# Designing a minibinder for an Aneurinibacillus FeS cluster biogenesis domain-containing protein

Target sequence: MLRITPAAHKEAAARLKTPQRLSILGILEGGCGFMMRFSLVQGDIPGSSFDCIEEDGIMYCLDTYITKMYPEAFTLDYVENQGFRLYTDSQYMATHLKILHSVEQV

Starting binder: DRLEREIERILEDFEEYVEREFSSLEEAKEKFKLVIEQLARLIEIKGGLSPEEKERMREKLEEYKEEYMEDIEERFERQ

Computed backbone of the complex, before any changes:
Amino acid sequence: MLRITPAAHKEAAARLKTPQRLSILGILEGGCGFMMRFSLVQGDIPGSSFDCIEEDGIMYCLDTYITKMYPEAFTLDYVENQGFRLYTDSQYMATHLKILHSVEQV
Amino acid sequence: DRLEREIERILEDFEEYVEREFSSLEEAKEKFKLVIEQLARLIEIKGGLSPEEKERMREKLEEYKEEYMEDIEERFERQ
């Protein structure tokens, strides 16, 4: 399950191009223990499975791999000097996230 | 080669994670399947790979899948 704070929604609405879709990806990263790195990407990601919600014409899509590994409710937030933040009730998952314009940037 | 090395690092890290976090072979196998699915996605989305390079990496991933599954099973047999 994915929740979007009003601050995150306002910022996403200002930054996303039409059609407004934000994909939240979980990417495995090696060499630092078994860790997942998170990315925000404008648009759809072919070959990936997402759970999506719509708010005010913006689609927010959470990579199902994330919820399969961490079966918790996720919150996407924004704080001006920390960028986008992703967390659950039990832990912070990422800070200083920015919206990437293509999956090639991930 | 860089992608191949990154996949190896991820799988090695996963093996260490299995030792610390799972007491059940069934749980370890379930999570391993998710990891393999994610690595397959990584091969498909990685920029700069030709179709031939992607196919080579898919074949390599199948080899890793068999190799690491055996390693995981052996770890639980010794317990």
């Amino acid at each position: 399950m994915l929740r979007i704070t009003p601050a995150a929604h306002k910022e996403a609405a200002a930054r996303l191009k039409t059609p407004q879709r934000l994909s939240i990806l979980g990417i495995l990263e090696g060499g630092c223990g078994f860790m997942m790195r998170f990315s925000l990407v404008q648009g759809d990601i072919p070959g990936s499975s997402f759970d999506c919600i719509e708010e005010d014409g913006i689609m927010y899509c959470l990579d199902t791999y994330i919820t399969k590994m961490y079966p918790e409710a996720f919150t996407l937030d924004y704080v001006e000097n920390q960028g986008f933040r992703l967390y659950t009730d039990s832990q912070y998952m990422a800070t200083h996230l920015k919206i990437l314009h293509s999956v090639e940037q991930v | 080669d860089r992608l191949e090395r990154e996949i190896e690092r991820i799988l090695e890290d996963f093996e260490e994670y299995v030792e610390r976090e799972f007491s059940s072979l069934e749980e370890a196998k379930e999570k391993f399947k998710l990891v393999i699915e994610q690595l397959a996605r990584l091969i498909e989305i990685k920029g700069g790979l030709s179709p031939e390079e992607k196919e080579r990496m898919r074949e390599k991933l199948e080899e890793y899948k068999e190799e690491y599954m055996e390693d995981i099973e052996e770890r639980f047999e010794r317990q």

All structures and changes in binding described here are computed predictions, not measurements.

## Step 1: K31R, V35I, L39R

Q: In binder helix 2, Lys31 hydrogen-bonds to the target's Lys68 backbone and touches Met69, Val35 meets Phe34, and Leu39 grazes Leu28. How does the variant compare with the parent sequence, here the starting binder?

A: Its predicted affinity falls short. No reliable binding arrangement emerges, so the cause is unclear.

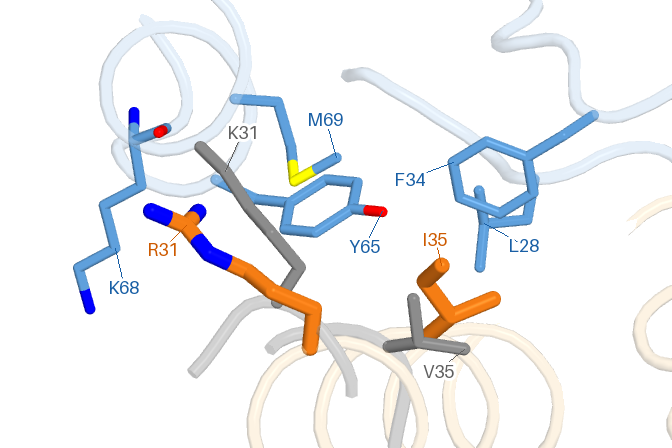
K31R and V35I overlaid on the parent's pose near target Phe34, Lys68 and Met69, with old side chains gray, new ones orange and target residues blue. Each close-up shows one of several predicted models, with close polar atoms joined by dashes; the discussion ignores those that don't recur across predictions.

## Step 2: L42Q

Q: Binder Leu42, in helix 2, has no lasting target contact. Would glutamine improve our hit?

A: Yes, a large predicted improvement, and L42Q is kept. Gln42 lies against target Ile27 and Leu28 and hydrogen-bonds to the Leu28 backbone, while binder Gln38 gains a bond to target Gly26's backbone. The amide probably satisfies an exposed strand edge, which leucine's side chain cannot do.

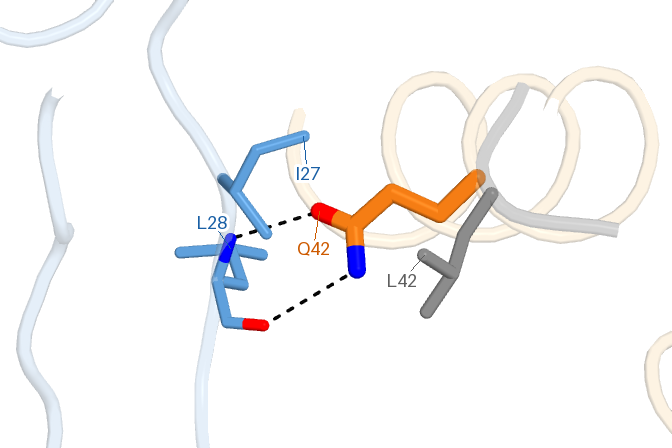
L42Q beside target Ile27 and Leu28.

## Step 3: Y17F

Q: Tyr17, in binder helix 1, rests on target Phe34. What would you anticipate from phenylalanine?

A: Essentially no predicted change, so the parent sequence stays. Phe17 makes the same contact, suggesting that the hydroxyl adds little.

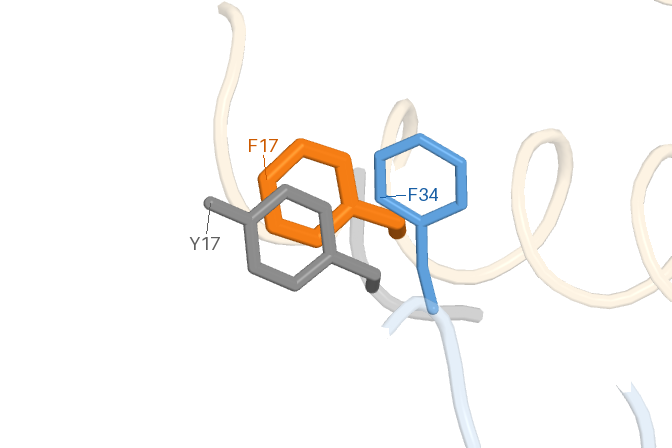
Y17F beside target Phe34.

## Step 4: D13Y

Q: Asp13, in binder helix 1, hydrogen-bonds to the target backbone at Gly31 and Gly33 and touches Gly33 and Phe34. Is tyrosine an improvement or a regression?

A: A large predicted regression. Tyr13 merely rests on Gly33, and binder Tyr17 loses target Phe34. A bulky ring probably cannot replace a compact carboxylate accepting bonds from this glycine-rich loop.

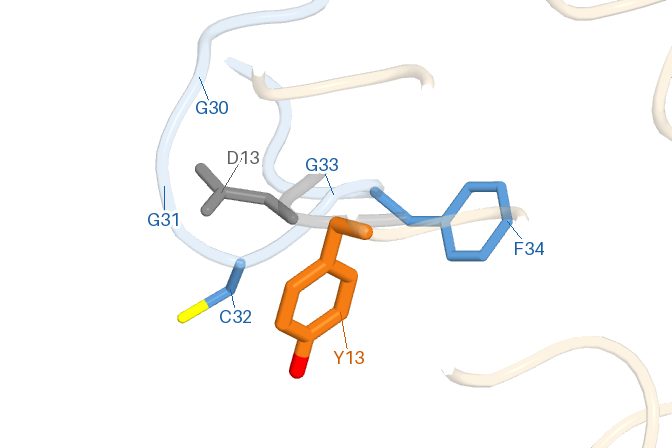
D13Y at the target loop from Gly30 to Phe34.

## Step 5: I10P, F14L, R41Y

Q: Binder Ile10 touches target Leu28 and Glu29, and binder Phe14 touches Phe34. Arg41, in binder helix 2, hydrogen-bonds to target Ser48 and the Gly26 backbone and forms a salt bridge with Asp63. Do these replacements tend to improve or spoil binding?

A: They are predicted to spoil it. Pro10 meets target Leu28 and Gly30, and Leu14 retains Phe34, but Tyr41 only leans on Gly47 and Ser48. Lost polar bonds or proline straining helix 1 could be responsible.

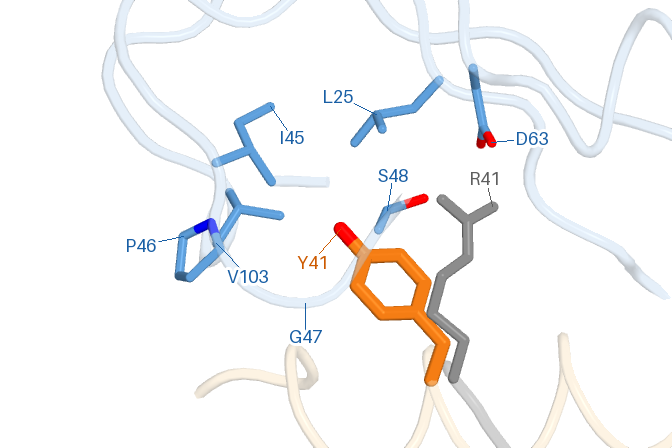
R41Y near target Gly47, Ser48 and Asp63.

## Step 6: Q42F

Q: Binder Gln42 touches target Ile27 and Leu28, bonding to the latter's backbone. How does phenylalanine compare with the parent sequence?

A: It falls far short in predicted affinity. Phe42 finds no stable contact, and binder Asp13 loses its bond to target Gly33. The strand edge apparently needs a polar partner more than hydrophobic bulk.

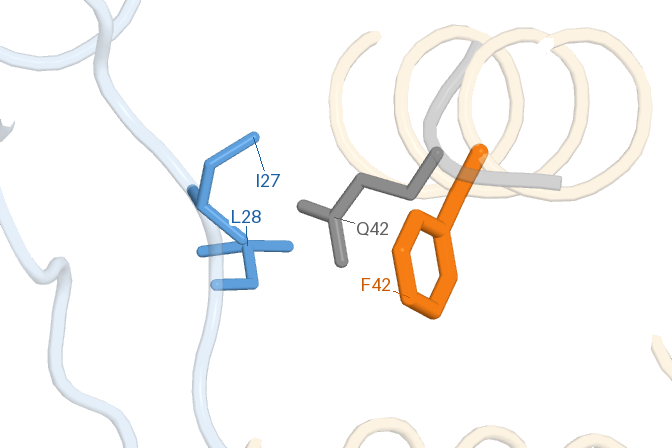
Q42F beside target Ile27 and Leu28.

## Step 7: Q38M

Q: Gln38, in binder helix 2, bonds to the target's Gly26 backbone and touches Leu28 and Tyr65. Would methionine improve our hit?

A: Yes, predicted binding improves greatly, and Q38M is carried forward. Met38 nestles among target Leu28, Met36 and Tyr65, while binder Val35 reaches Leu28 and binder Glu37 hydrogen-bonds to Tyr65. Filling this greasy patch with a flexible nonpolar chain likely outweighs giving up glutamine's bond.

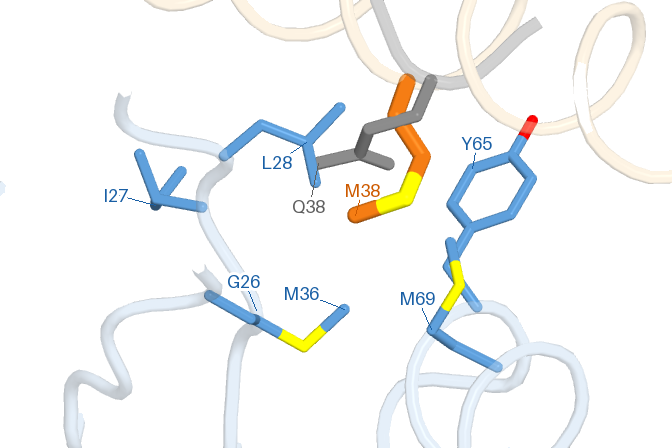
Q38M among target Leu28, Met36 and Tyr65.

## Step 8: K31E, E37R, Q42E

Q: Binder Lys31, Glu37 and Gln42 hydrogen-bond to the target's Lys68 backbone, Tyr65 and Leu28 backbone, respectively. What would you anticipate from changing their charges?

A: A predicted decline. Glu31 only brushes target Met69, and Arg37 touches Tyr65 without bonding. Glu42 keeps the backbone bond but packs only against Ile27. The lost bonds at binder positions 31 and 37 may matter, though no replacement is isolated.

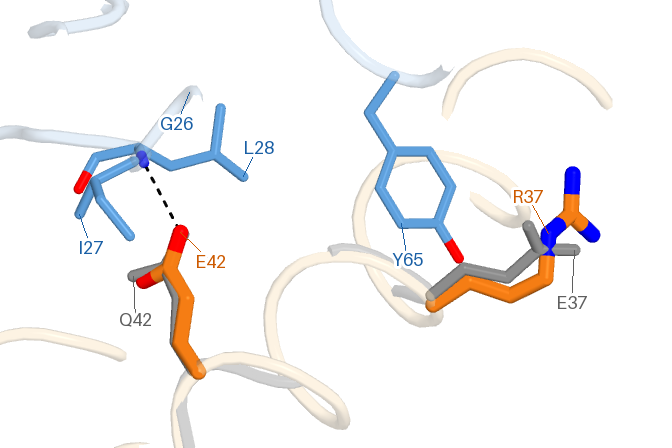
Q42E and E37R near target Ile27, Leu28 and Tyr65.

## Step 9: D13Y

Q: With Met38 now in the binder, Asp13 still bonds to target Gly31 and Gly33. Is tyrosine an improvement or a regression here?

A: A large predicted regression. Tyr13 touches target Cys32 and Gly33 and bonds to the Gly33 backbone, but the Gly31 bond disappears and binder Tyr17 again loses target Phe34. The ring seems to disturb the surrounding fit.

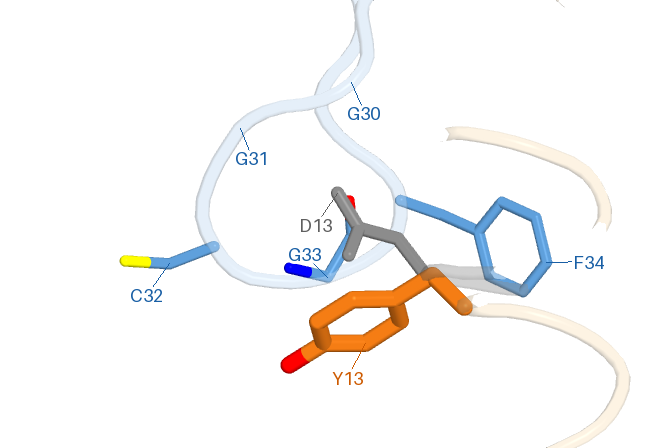
D13Y near target Gly31, Cys32 and Gly33.

## Step 10: F14Y, L39M, R41H

Q: Binder Phe14 and Leu39 rest on target Phe34 and Leu28, while binder Arg41 bonds to Gly26, Ser48 and Asp63. Do these replacements tend to improve or spoil binding?

A: They are predicted to spoil it badly. Tyr14 retains target Phe34, Met39 scarcely reaches Leu28, and His41 bonds only to Ser48. Shorter, mostly neutral histidine loses the salt bridge, a plausible but unisolated cause.

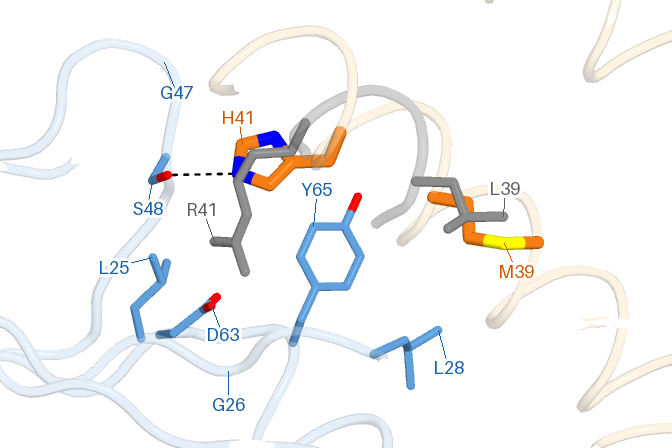
R41H and L39M near target Leu28, Ser48 and Asp63.

## Step 11: Q42I

Q: Binder Gln42 sits against target Ile27 and bonds to Leu28's backbone. How does isoleucine compare?

A: It is predicted to underperform the parent sequence. Ile42 touches only Ile27, and binder Leu39 loses target Leu28. Packing alone apparently cannot make up for the hydrogen bond.

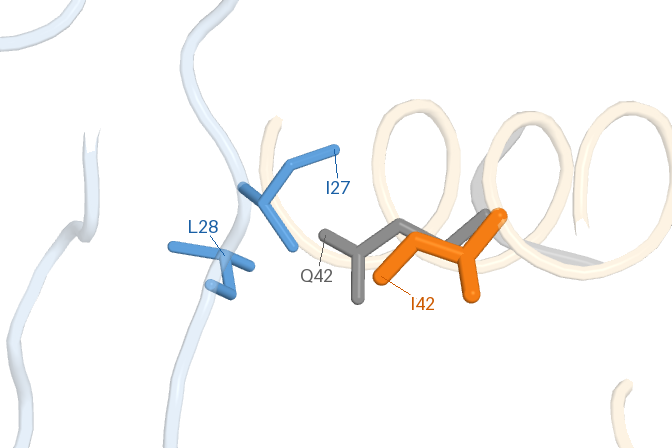
Q42I beside target Ile27 and Leu28.

## Step 12: F14V

Q: Phe14, in binder helix 1, lies against target Phe34. Would valine improve our hit?

A: No, a predicted setback. Val14 still touches Phe34, so the contacts do not explain it. Valine's smaller surface or weaker helix preference may contribute.

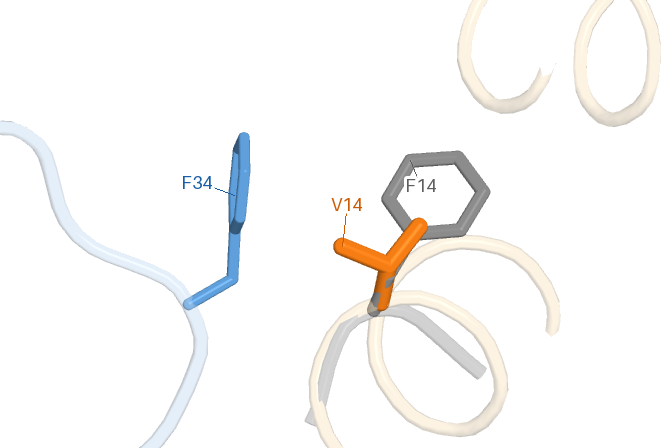
F14V beside target Phe34.

## Step 13: I10F, D13N, Y17L

Q: Binder Ile10, Asp13 and Tyr17 all touch target Phe34. Ile10 also meets Leu28 and Glu29, and Asp13 bonds to Gly31 and Gly33. What would you anticipate from these replacements?

A: A steep predicted decline. Phe10 retains target Leu28 and Glu29, Asn13 bonds only to Gly31, and Leu17 grazes Gly33. All leave Phe34, which meets binder Glu21 and Phe22 instead, suggesting that together they dislodge the loop.

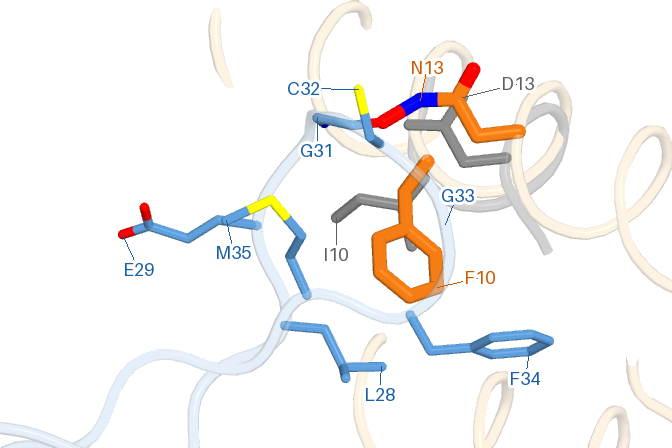
I10F and D13N near target Leu28, Gly31 and Phe34.

## Step 14: E37I, L39A, Q42Y

Q: Binder Glu37 bonds to target Tyr65, while binder Leu39 touches target Leu28 and Gln42 bonds to its backbone. Is this variant an improvement or a regression?

A: A large predicted regression. Ile37 and Tyr42 touch target Tyr65 and Ile27, respectively, without bonding, and Ala39 makes no lasting contact. Each loses an interaction, so the cost may be shared.

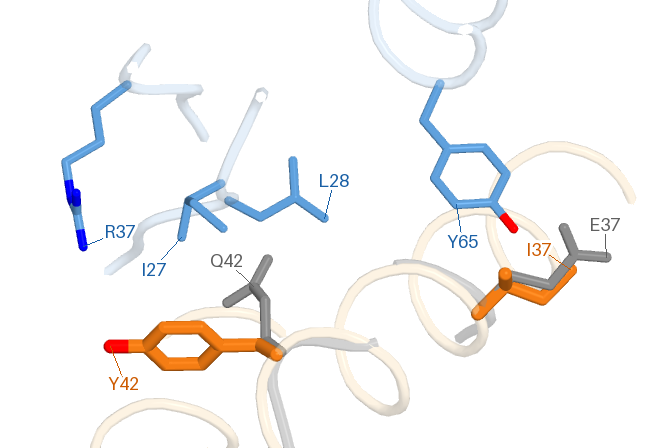
Q42Y and E37I near target Ile27, Leu28 and Tyr65.

## Step 15: D1S, R9Q, R75W

Q: Arg9, in binder helix 1, touches target Gly30 and Gly31. The binder's terminal Asp1 and helix 3 residue Arg75 have no persistent target contact. Do these replacements tend to improve or spoil binding?

A: They are predicted to improve it, and all three join the parent sequence. Gln9 touches the same glycines, while Ser1 and Trp75 stay off the interface. The contacts do not explain the gain, and no single replacement can be credited.

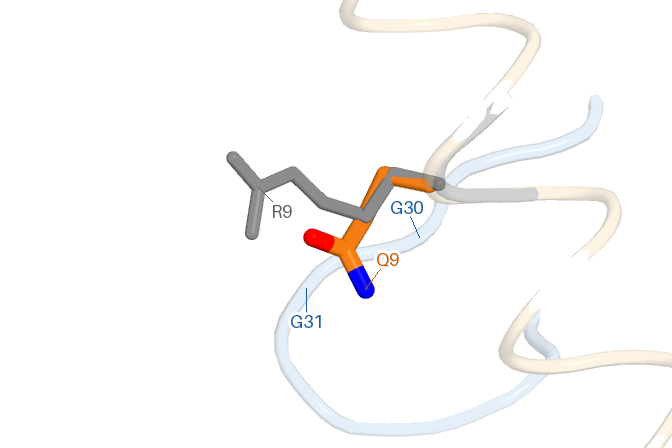
R9Q beside target Gly30 and Gly31.

## Step 16: R41D

Q: Binder Arg41 lies against target Leu25 and Tyr65 and bonds to Gly26, Ser48 and Asp63. How does aspartate compare with the parent sequence?

A: Its predicted affinity is far lower. Asp41 only skims target Gly47, Ser48 and Tyr65, and binder Glu37 loses its bond to Tyr65. Aspartate is probably too short for this network, and its charge may repel Asp63.

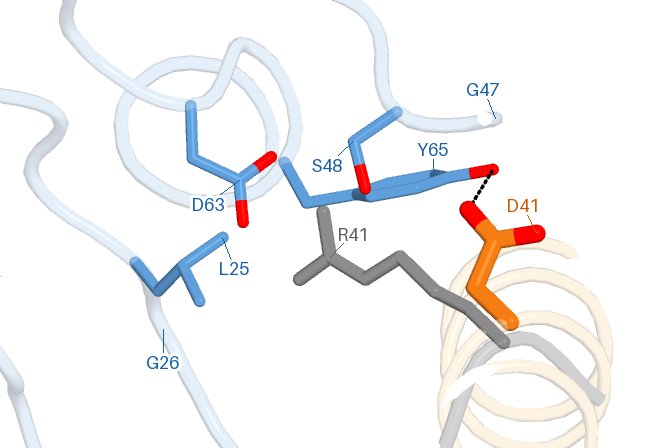
R41D near target Ser48, Asp63 and Tyr65.

## Step 17: Q9F, M38E, R41E

Q: Binder Gln9 touches target Gly30 and Gly31, Met38 sits among target Leu28, Met36, Tyr65 and Met69, and Arg41 pairs with target Asp63. Would these replacements improve our hit?

A: No, a major predicted setback, with no dependable model of the complex. Putting negative charges in the greasy patch and near Asp63 is a plausible cause, but their effects cannot be separated from Q9F's.

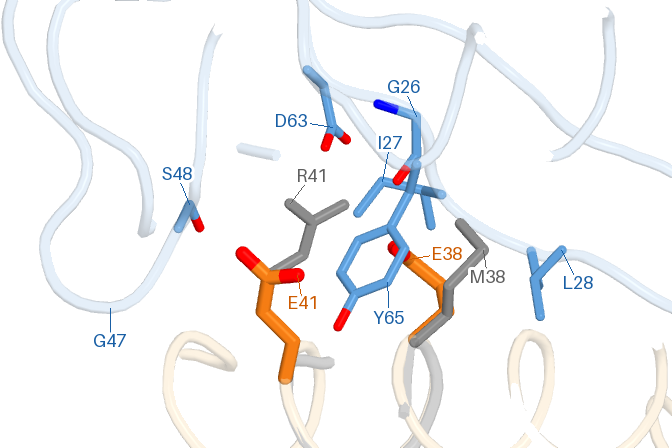
M38E and R41E overlaid on the parent's pose near target Leu28, Asp63 and Tyr65.

## Step 18: D13V

Q: Binder Asp13 bonds to target Gly31 and Gly33 and touches Phe34. What would you anticipate from valine?

A: A sharp predicted decline. Val13 touches Gly33 and Phe34 but loses the hydrogen bonds, and binder Ile10 loses target Phe34. Since both valine and tyrosine fare poorly, aspartate's polar grip probably matters beyond its small size.

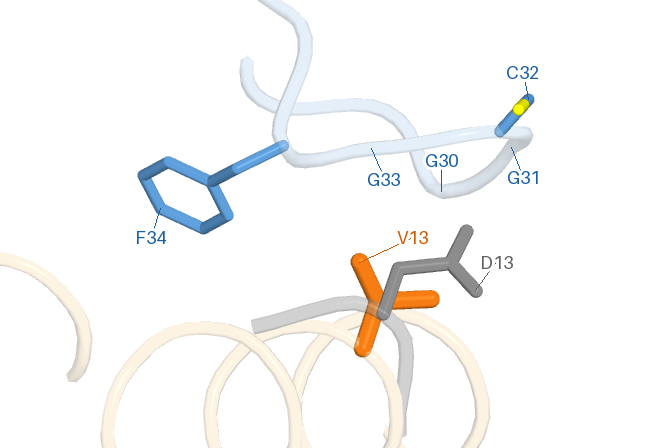
D13V at the target loop from Gly30 to Phe34.

## The final design

The best design, from step 15, carries D1S, R9Q, Q38M, L42Q and R75W. It is predicted to bind far better than the starting binder, with a confidently modelled interface.

Final binder: SRLEREIEQILEDFEEYVEREFSSLEEAKEKFKLVIEMLARQIEIKGGLSPEEKERMREKLEEYKEEYMEDIEEWFERQ

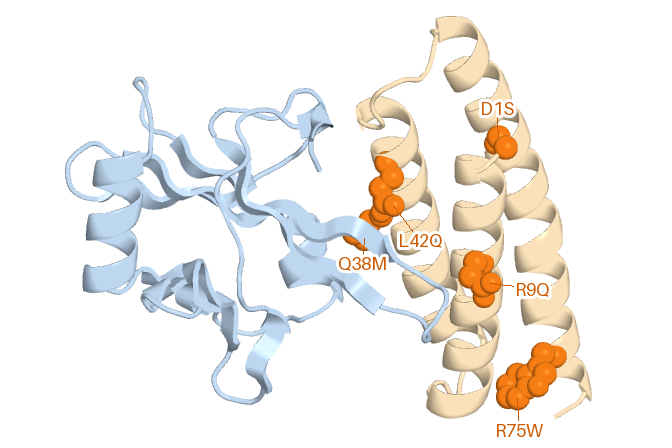
The whole final complex, with the target pale blue, the binder pale orange and side chains that differ from the start as orange spheres.

## What this target wants

On binder helix 1, the predictions favor aspartate at position 13 to grip the target's glycine-rich loop. Around target Phe34 they favor nonpolar packing from binder Ile10, Phe14 and Tyr17, with phenylalanine doing about as well at 17.

On helix 2, they favor methionine at 38 for the target's hydrophobic patch, long, positive arginine at 41 for target Gly26, Ser48 and Asp63, and glutamine at 42 for the target's Leu28 backbone. Binder Leu34, Val35, Leu39 and Ile45 add packing, and Glu37 bonds to target Tyr65, though none was tested alone.

The predictions argue against tyrosine or valine at binder position 13, valine at 14, a short acid at 41 and hydrophobic side chains at 42. They favor nonpolar side chains where the target is greasy and well-placed polar ones where its backbone is exposed.